# Shaping a nanobody against a DUF3303 protein

A leucine projects from a helix of the target, a DUF3303 domain-containing protein from Methanomicrobiales, and meets an alanine and a phenylalanine of the starting nanobody. Beside that helix runs a strand that offers backbone hydrogen bonds to the binder's third binding loop, CDR3.

Target sequence: MQFISIFTWEPGKTGEVMEARAAEKIPDGVRLINEWVDLGSNTVFRLIETDDPAALLMISSPWGDLGYKEVHPVMESKEALRLHKG

Starting nanobody: QVQLQESGGGLVQAGGSLRLSCAASGRTSGLLAMGWFRQAPGKEREFVTAINWNRGTTNYADSVKGRFTISRDNAKNTAYLQMNSLKPEDTAVYYCAGLATGGDPPGRSSLYWGQGTQVTVSS

The predicted pose of the binder on its target:
Amino acid sequence: MQFISIFTWEPGKTGEVMEARAAEKIPDGVRLINEWVDLGSNTVFRLIETDDPAALLMISSPWGDLGYKEVHPVMESKEALRLHKG
Amino acid sequence: QVQLQESGGGLVQAGGSLRLSCAASGRTSGLLAMGWFRQAPGKEREFVTAINWNRGTTNYADSVKGRFTISRDNAKNTAYLQMNSLKPEDTAVYYCAGLATGGDPPGRSSLYWGQGTQVTVSS
């Protein structure tokens, strides 16, 4: 299943966040499809794919004291439309 | 806006068993995963086990494989951890963790923690 992860960090924490991201190892069973930094704010967006529950909890964990994170289950809109039509 | 409440901790002799429960309340419709972490005195919190809320797939830390079993009851919004063949090294505060979509306000943090329950395994 695919997820959009949105991480927003506290002002003044950018250096710590960048170091944490640079040192981060993506767990086995997780595919990081794309990652974007919001050029106008302290925010990172990720598209990830996993069914591993440890990955979901651990990906949410490592950056939690630096900011906060949202995780949204997603699919491509063309796929959602195909499933709706049957 | 998800609250997690652990129960079932206590004192047990080595080789014994305990069953932990973690009940989720509040906005539980978006639960994606639940699990346990543990923290021994003077050590960092470590992953123990987790369950995918919808699919039921599980993952275990190597140190507990074959001894611990996670399960869930989606109707009760509760996860269970059966701990068998307990060792003194399993002594820790066990924290329930839950990942849920949405928050308060909407779009906020999806990771929630319980208050912890003490498990003590005597030799």

Every complex described here is a computed model, and every outcome is a prediction rather than a measurement. Residues are numbered sequentially along each chain, without an antibody scheme. Each design is made from the best one so far, called the parent, and compared with it.

## 1. A33V, R55I and R108W

Problem: Binder A33 in CDR1 rests against target L56 and L57, R55 in CDR2 forms a salt bridge with target D51, and R108 in CDR3 grazes target E70. What do A33V, R55I and R108W do to affinity?

Solution: They lower predicted affinity, so the parent stays. The model finds no reliable pose. Crowding at position 33 or loss of the salt bridge could contribute, but the effects cannot be separated.

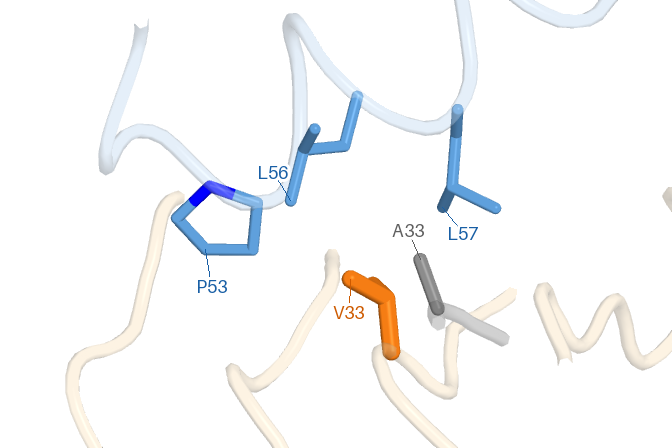
A33V beside target P53, L56 and L57, with the old side chain gray, the new one orange and target residues blue. These views use one predicted model apiece and draw its polar contacts as dashes; the text counts only contacts that most of the models share.

## 2. N54Y and L99V

Problem: Binder N54 in CDR2 has no lasting target contact, while L99 in CDR3 lies against target L56 and V71. Is it true that N54Y with L99V would impair recognition?

Solution: No, predicted recognition improves greatly, and this design becomes the parent. V99 meets target L57 and S60, while Y54 finds no steady partner. Binder G102 gains a backbone hydrogen bond with target V71, and A33 loses target L57. The shorter valine may let CDR3 settle against the strand, though neither substitution can be credited alone.

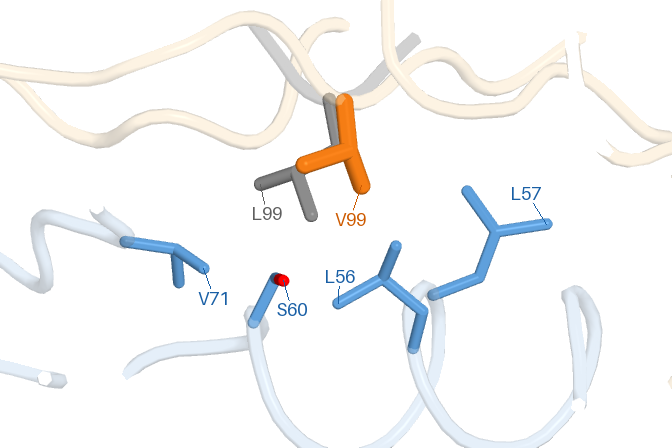
L99V among target L56, L57, S60 and V71.

## 3. N52D and S109T

Problem: Binder N52 in CDR2 sits against target P53, and S109 in CDR3 hydrogen-bonds to the backbone of target K69. Do N52D and S109T help or harm binding?

Solution: They harm predicted binding severely and are dropped. No dependable pose emerges. Threonine keeps the hydroxyl, but its extra methyl may fit poorly beside the strand.

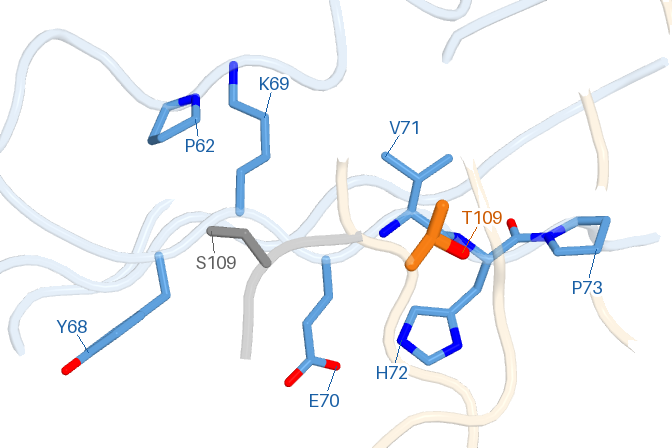
S109T laid onto the parent's pose, near target Y68, K69 and E70.

## 4. G102N and G103L

Problem: In the binder's CDR3, G102 shares a backbone hydrogen bond with target V71, and G103 brushes target E70 and H72. Should we worry that G102N and G103L might wreck binding?

Solution: Yes, binding is predicted to worsen sharply, and the parent stands. The binder cannot be placed with confidence. Glycine permits tight turns and close approaches, which larger residues probably obstruct here.

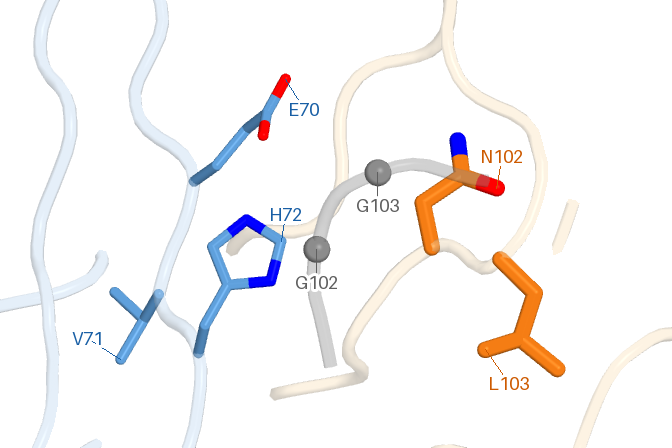
G102N and G103L beside target E70, V71 and H72.

## 5. N52Q, N59A and S110T

Problem: In CDR2, N52 touches target P53, while N59 hydrogen-bonds to target D52 and meets target A54. In CDR3, S110 bonds to the backbone of target K69 and V71 and lies against target E70 and V71. Is binding impaired by N52Q, N59A and S110T?

Solution: Yes, predicted binding is badly impaired, so none is kept. The pose is unresolved. Alanine cannot make the side-chain bond of N59, and threonine may crowd the strand, but the cause remains uncertain.

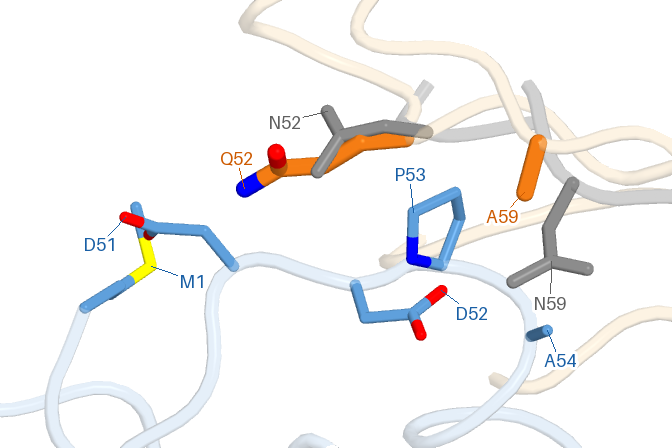
N59A and N52Q near target D51, D52, P53 and A54.

## 6. V99L and G107S

Problem: In CDR3, V99 contacts target L57 and S60, and the backbone of G107 hydrogen-bonds to target E70. What do V99L and G107S do to affinity?

Solution: They lower computed affinity, leaving the parent in place. L99 returns to target L56 and V71, S107 has no steady contact, and binder S109 loses its bond to target K69. The lost bonds suggest a shifted loop, perhaps because serine bends less freely than glycine.

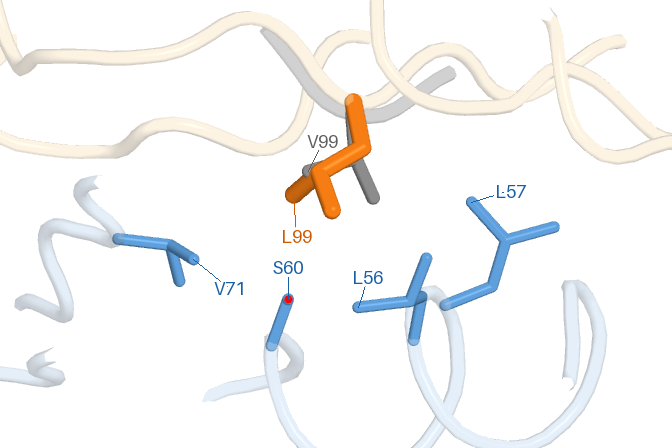
V99L among target L56, L57, S60 and V71.

## 7. V99L and G103P

Problem: Binder V99 rests on target L57 and S60, while G103 skims target E70 and H72. Is it true that V99L with G103P would impair recognition?

Solution: True, modelled recognition suffers greatly, and the pair is discarded. No trustworthy pose remains. Design 6 keeps a pose with the same leucine, so proline's rigid backbone is the likelier problem.

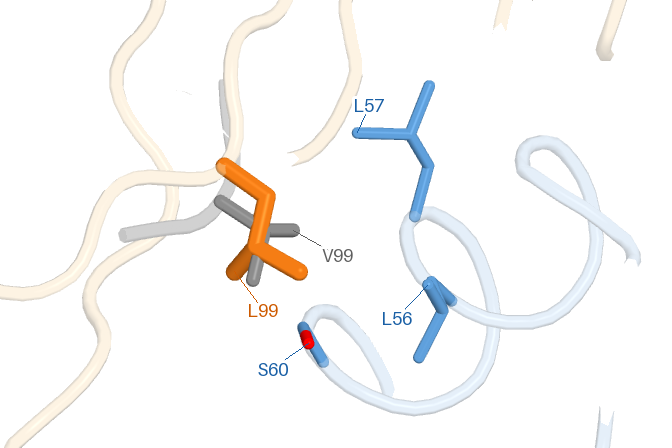
V99L beside target L56, L57 and S60.

## 8. A50D and G103Y

Problem: Binder A50 in CDR2 nestles against target P53 and A54, and G103 lightly touches target E70 and H72. Do A50D and G103Y help or harm binding?

Solution: They do great harm to predicted binding, and the parent stays. The model settles on no clear arrangement. Aspartate may bury a charge against nonpolar atoms, while tyrosine may distort the glycine turn.

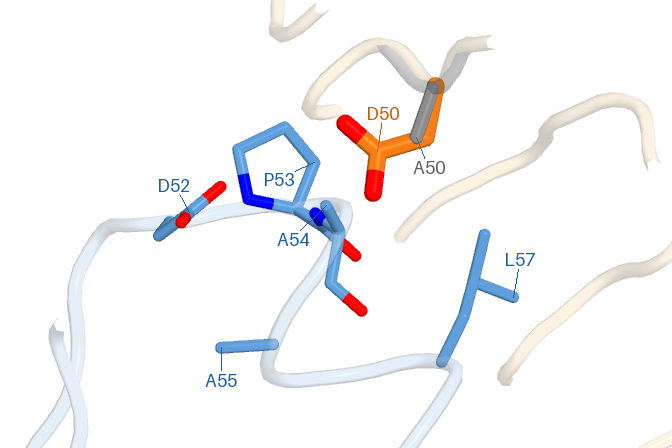
A50D laid onto the parent's pose, near target D52, P53, A54 and L57.

## 9. A97R, T101H and S109R

Problem: In CDR3, A97 grazes target L57, T101 leans on target P73, and S109 bonds to the backbone of target K69. Is there reason to fear for binding with A97R, T101H and S109R?

Solution: Yes, binding is predicted to be much worse, so all are dropped. R97 presses on target L57 and H101 keeps target P73, but R109 only brushes target Y68 and K69. Binder V99 loses target S60, and L111 trades target S61 for K69. The bulkier residues plausibly displace CDR3, costing it a hydrogen bond to the strand.

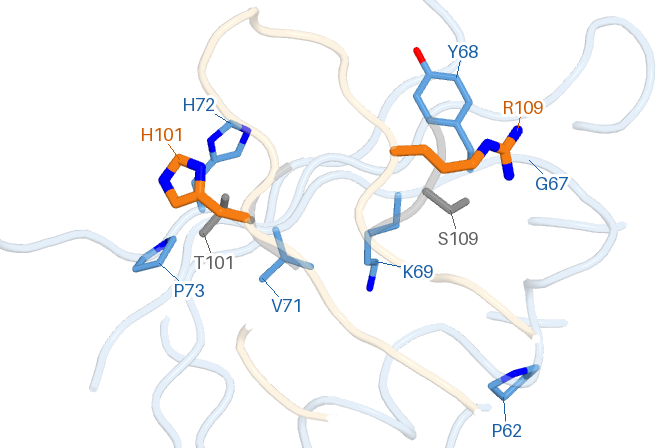
S109R and T101H near target Y68, K69 and P73.

## 10. L32N and L111Y

Problem: Binder L32 in CDR1 contacts target P73, and L111 in CDR3 lies against target S60 and S61. Is binding impaired by L32N and L111Y?

Solution: Yes, heavily so in the prediction, and the parent is retained. There is no reliable pose to inspect. Asparagine may give up nonpolar contact with the proline, and tyrosine may be too large beside the helix.

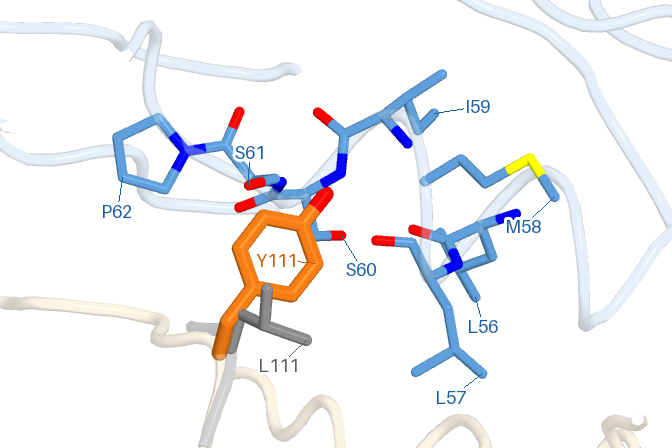
L111Y laid onto the parent's pose, beside target L57, S60, S61 and P62.

## 11. A50D, A97I and L111P

Problem: Binder A50 meets target P53 and A54, A97 just reaches target L57, and L111 rests on target S60 and S61. What do A50D, A97I and L111P do to affinity?

Solution: They lower expected affinity steeply and are not carried forward. The pose is again uncertain. As in design 8, a buried aspartate is a suspect, although proline could also bend CDR3 out of shape.

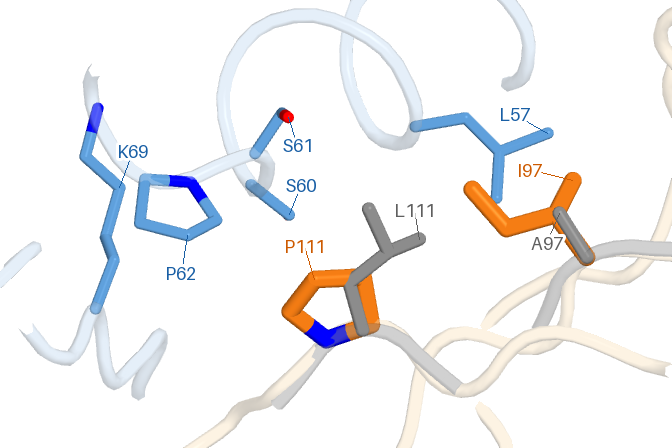
L111P and A97I laid onto the parent's pose, near target L57, S60 and S61.

## 12. L32V, N52S and L111I

Problem: Binder L32 touches target P73, N52 touches target P53, and L111 touches target S60 and S61. Is it true that L32V, N52S and L111I would impair recognition?

Solution: True, predicted recognition falls sharply, and the parent stands. These conservative substitutions yield no convincing pose. Valine and isoleucine branch closer to the backbone than leucine, so shape may matter as much as hydrophobicity, though N52S could contribute.

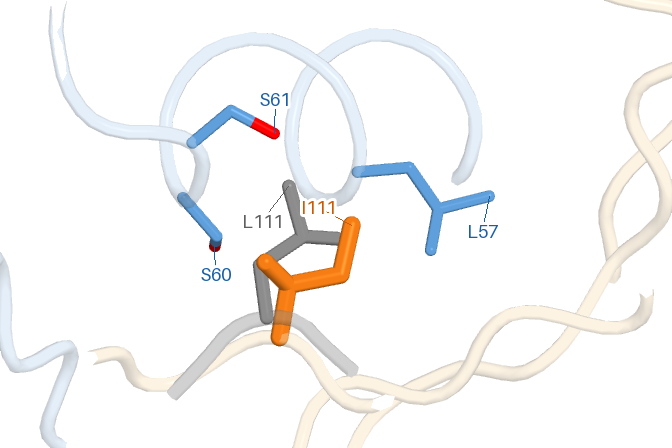
L111I beside target L57, S60 and S61.

## 13. T57F, V99L and T101S

Problem: Binder T57 in CDR2 grazes target D51 and P53, V99 contacts target L57 and S60, and T101 rests on target P73. Do T57F, V99L and T101S help or harm binding?

Solution: They help predicted binding, and this design becomes the parent. F57 lies against target D51, L99 reaches target L56, S60 and V71, and S101 keeps target P73. Binder A33 trades target P53 for L57, and L111 loses target S60. The aromatic ring may add useful contact area. Since V99L appears in both better and worse designs, its value seems to depend on its companions.

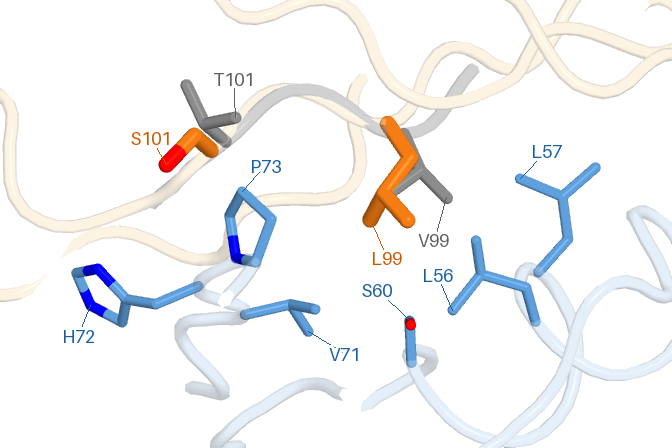
V99L and T101S near target L56, S60, V71 and P73.

## 14. S109R and S110P

Problem: Binder S109 bonds to the backbone of target K69, and S110 to that of target K69 and V71. Should we worry about S109R with S110P?

Solution: Yes, binding is predicted to worsen greatly, so both serines stay. No secure pose is found. Proline has neither a backbone NH nor a hydroxyl, and arginine replaces a compact donor with a long one, so the strand bonds probably fail.

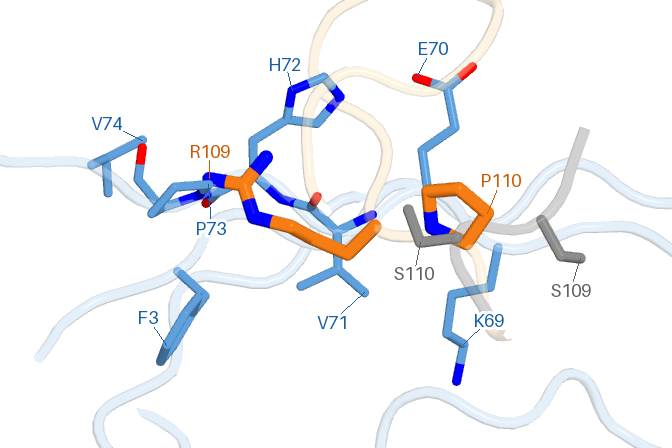
S109R and S110P laid onto the parent's pose, along target K69, E70 and V71.

## 15. I51L and R55G

Problem: In CDR2, I51 skims target P53, and R55 forms the salt bridge with target D51. Is binding impaired by I51L and R55G?

Solution: No, predicted binding is about the same, and the parent stays. L51 still skims target P53, while G55 makes no lasting contact. Binder N52 gains a hydrogen bond to the backbone of target D51, and N59 gains one to that of target A54, plus contact with target P53. These may offset the lost salt bridge.

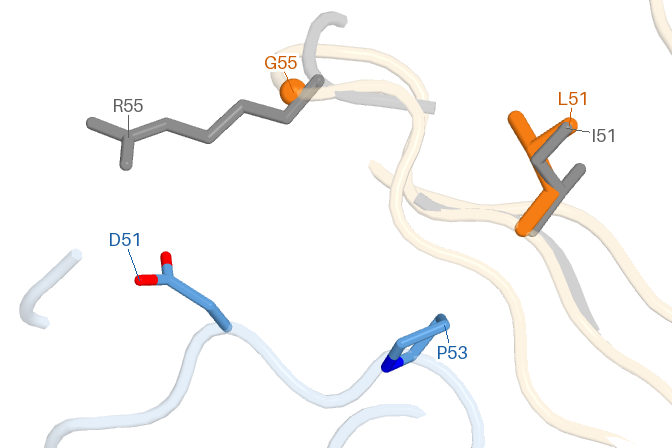
I51L and R55G near target D51 and P53.

## 16. N52D and R108Y

Problem: Binder N52 sits against target P53, and R108 brushes target Y68, K69 and E70. What do N52D and R108Y do to affinity?

Solution: They raise predicted affinity, making this design the parent. Binder D52 only grazes target P53, Y108 keeps the same light contacts, and L32 loses contact with target F3. The contacts do not explain the gain. N52D also appears in design 3, which casts suspicion on S109T there, although the parents differ.

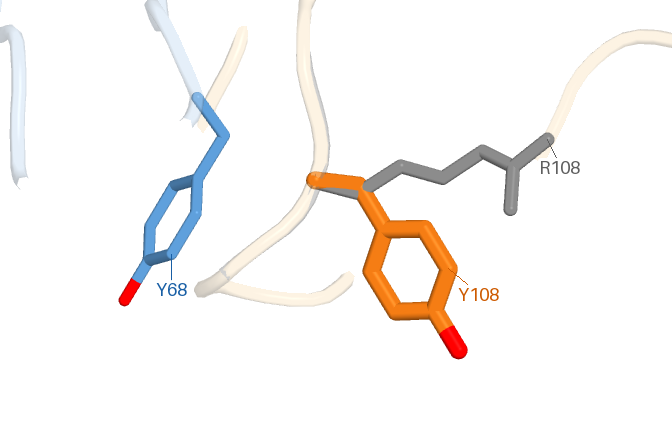
R108Y beside target Y68.

## 17. S110N and L111V

Problem: Binder S110 lies along target E70 and V71 and bonds to the backbone of target K69 and V71, while L111 contacts target S61. Is it true that S110N with L111V would impair recognition?

Solution: True, computed recognition is far poorer, and the parent is kept. No reliable pose results. Asparagine may be too long to reproduce serine's bonding, and valine too short to replace leucine.

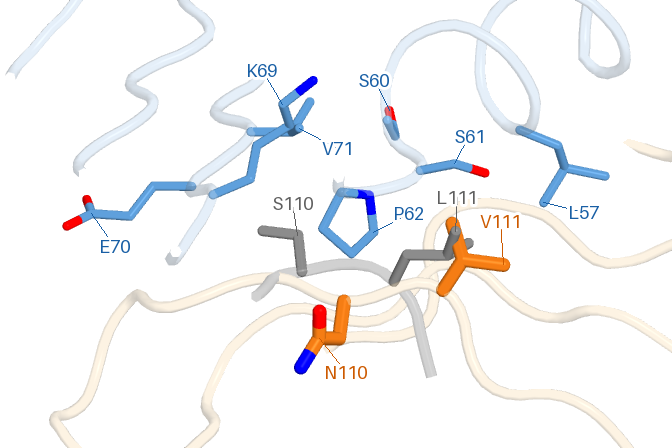
S110N and L111V near target S61, K69, E70 and V71.

## The resulting nanobody

Design 16 is the best overall. It carries N52D, N54Y, T57F, T101S and R108Y, with position 99 back at leucine. Its interface is modelled with confidence, and its predicted binding is far better than that of the start.

Final sequence: QVQLQESGGGLVQAGGSLRLSCAASGRTSGLLAMGWFRQAPGKEREFVTAIDWYRGFTNYADSVKGRFTISRDNAKNTAYLQMNSLKPEDTAVYYCAGLASGGDPPGYSSLYWGQGTQVTVSS

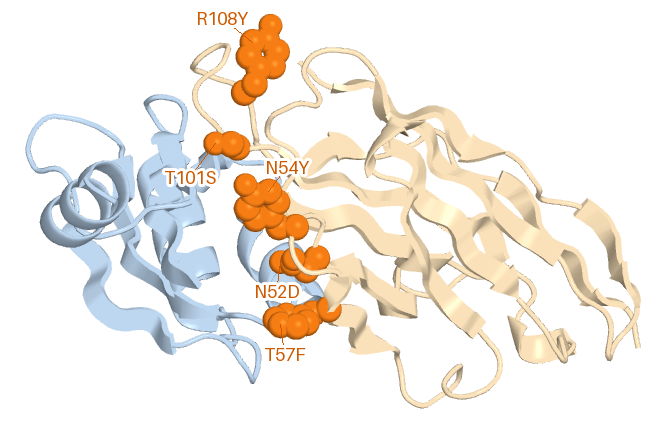
The whole final complex, with the target pale blue, the binder pale orange and side chains that differ from the start as orange spheres.

## What this target wants

The predictions favor a CDR3 that hydrogen-bonds to the backbone of target K69 and V71 through binder G102, S109 and S110. Small residues suit this stretch: glycine at 102, 103 and 107, and serine at 109 and 110. Every design that replaces one fares worse, though always with more than one substitution involved.

Around the helix, the models favor closely fitted nonpolar side chains. Binder A33 and framework F37 meet target L57, framework F47 covers target A54 and M58, A50 meets target P53, and L111 meets target S61. Binder position 99 can take leucine or valine, while L32 and a serine or threonine at 101 rest on target P73.

Near the target's acidic loop, the best model has binder N59 bonding to target D52 and F57 lying against target D51, whereas the R55 salt bridge appears replaceable. The predictions argue against proline or added bulk in the strand-binding stretch, a charge at binder position 50, and replacing the leucines at 32 and 111.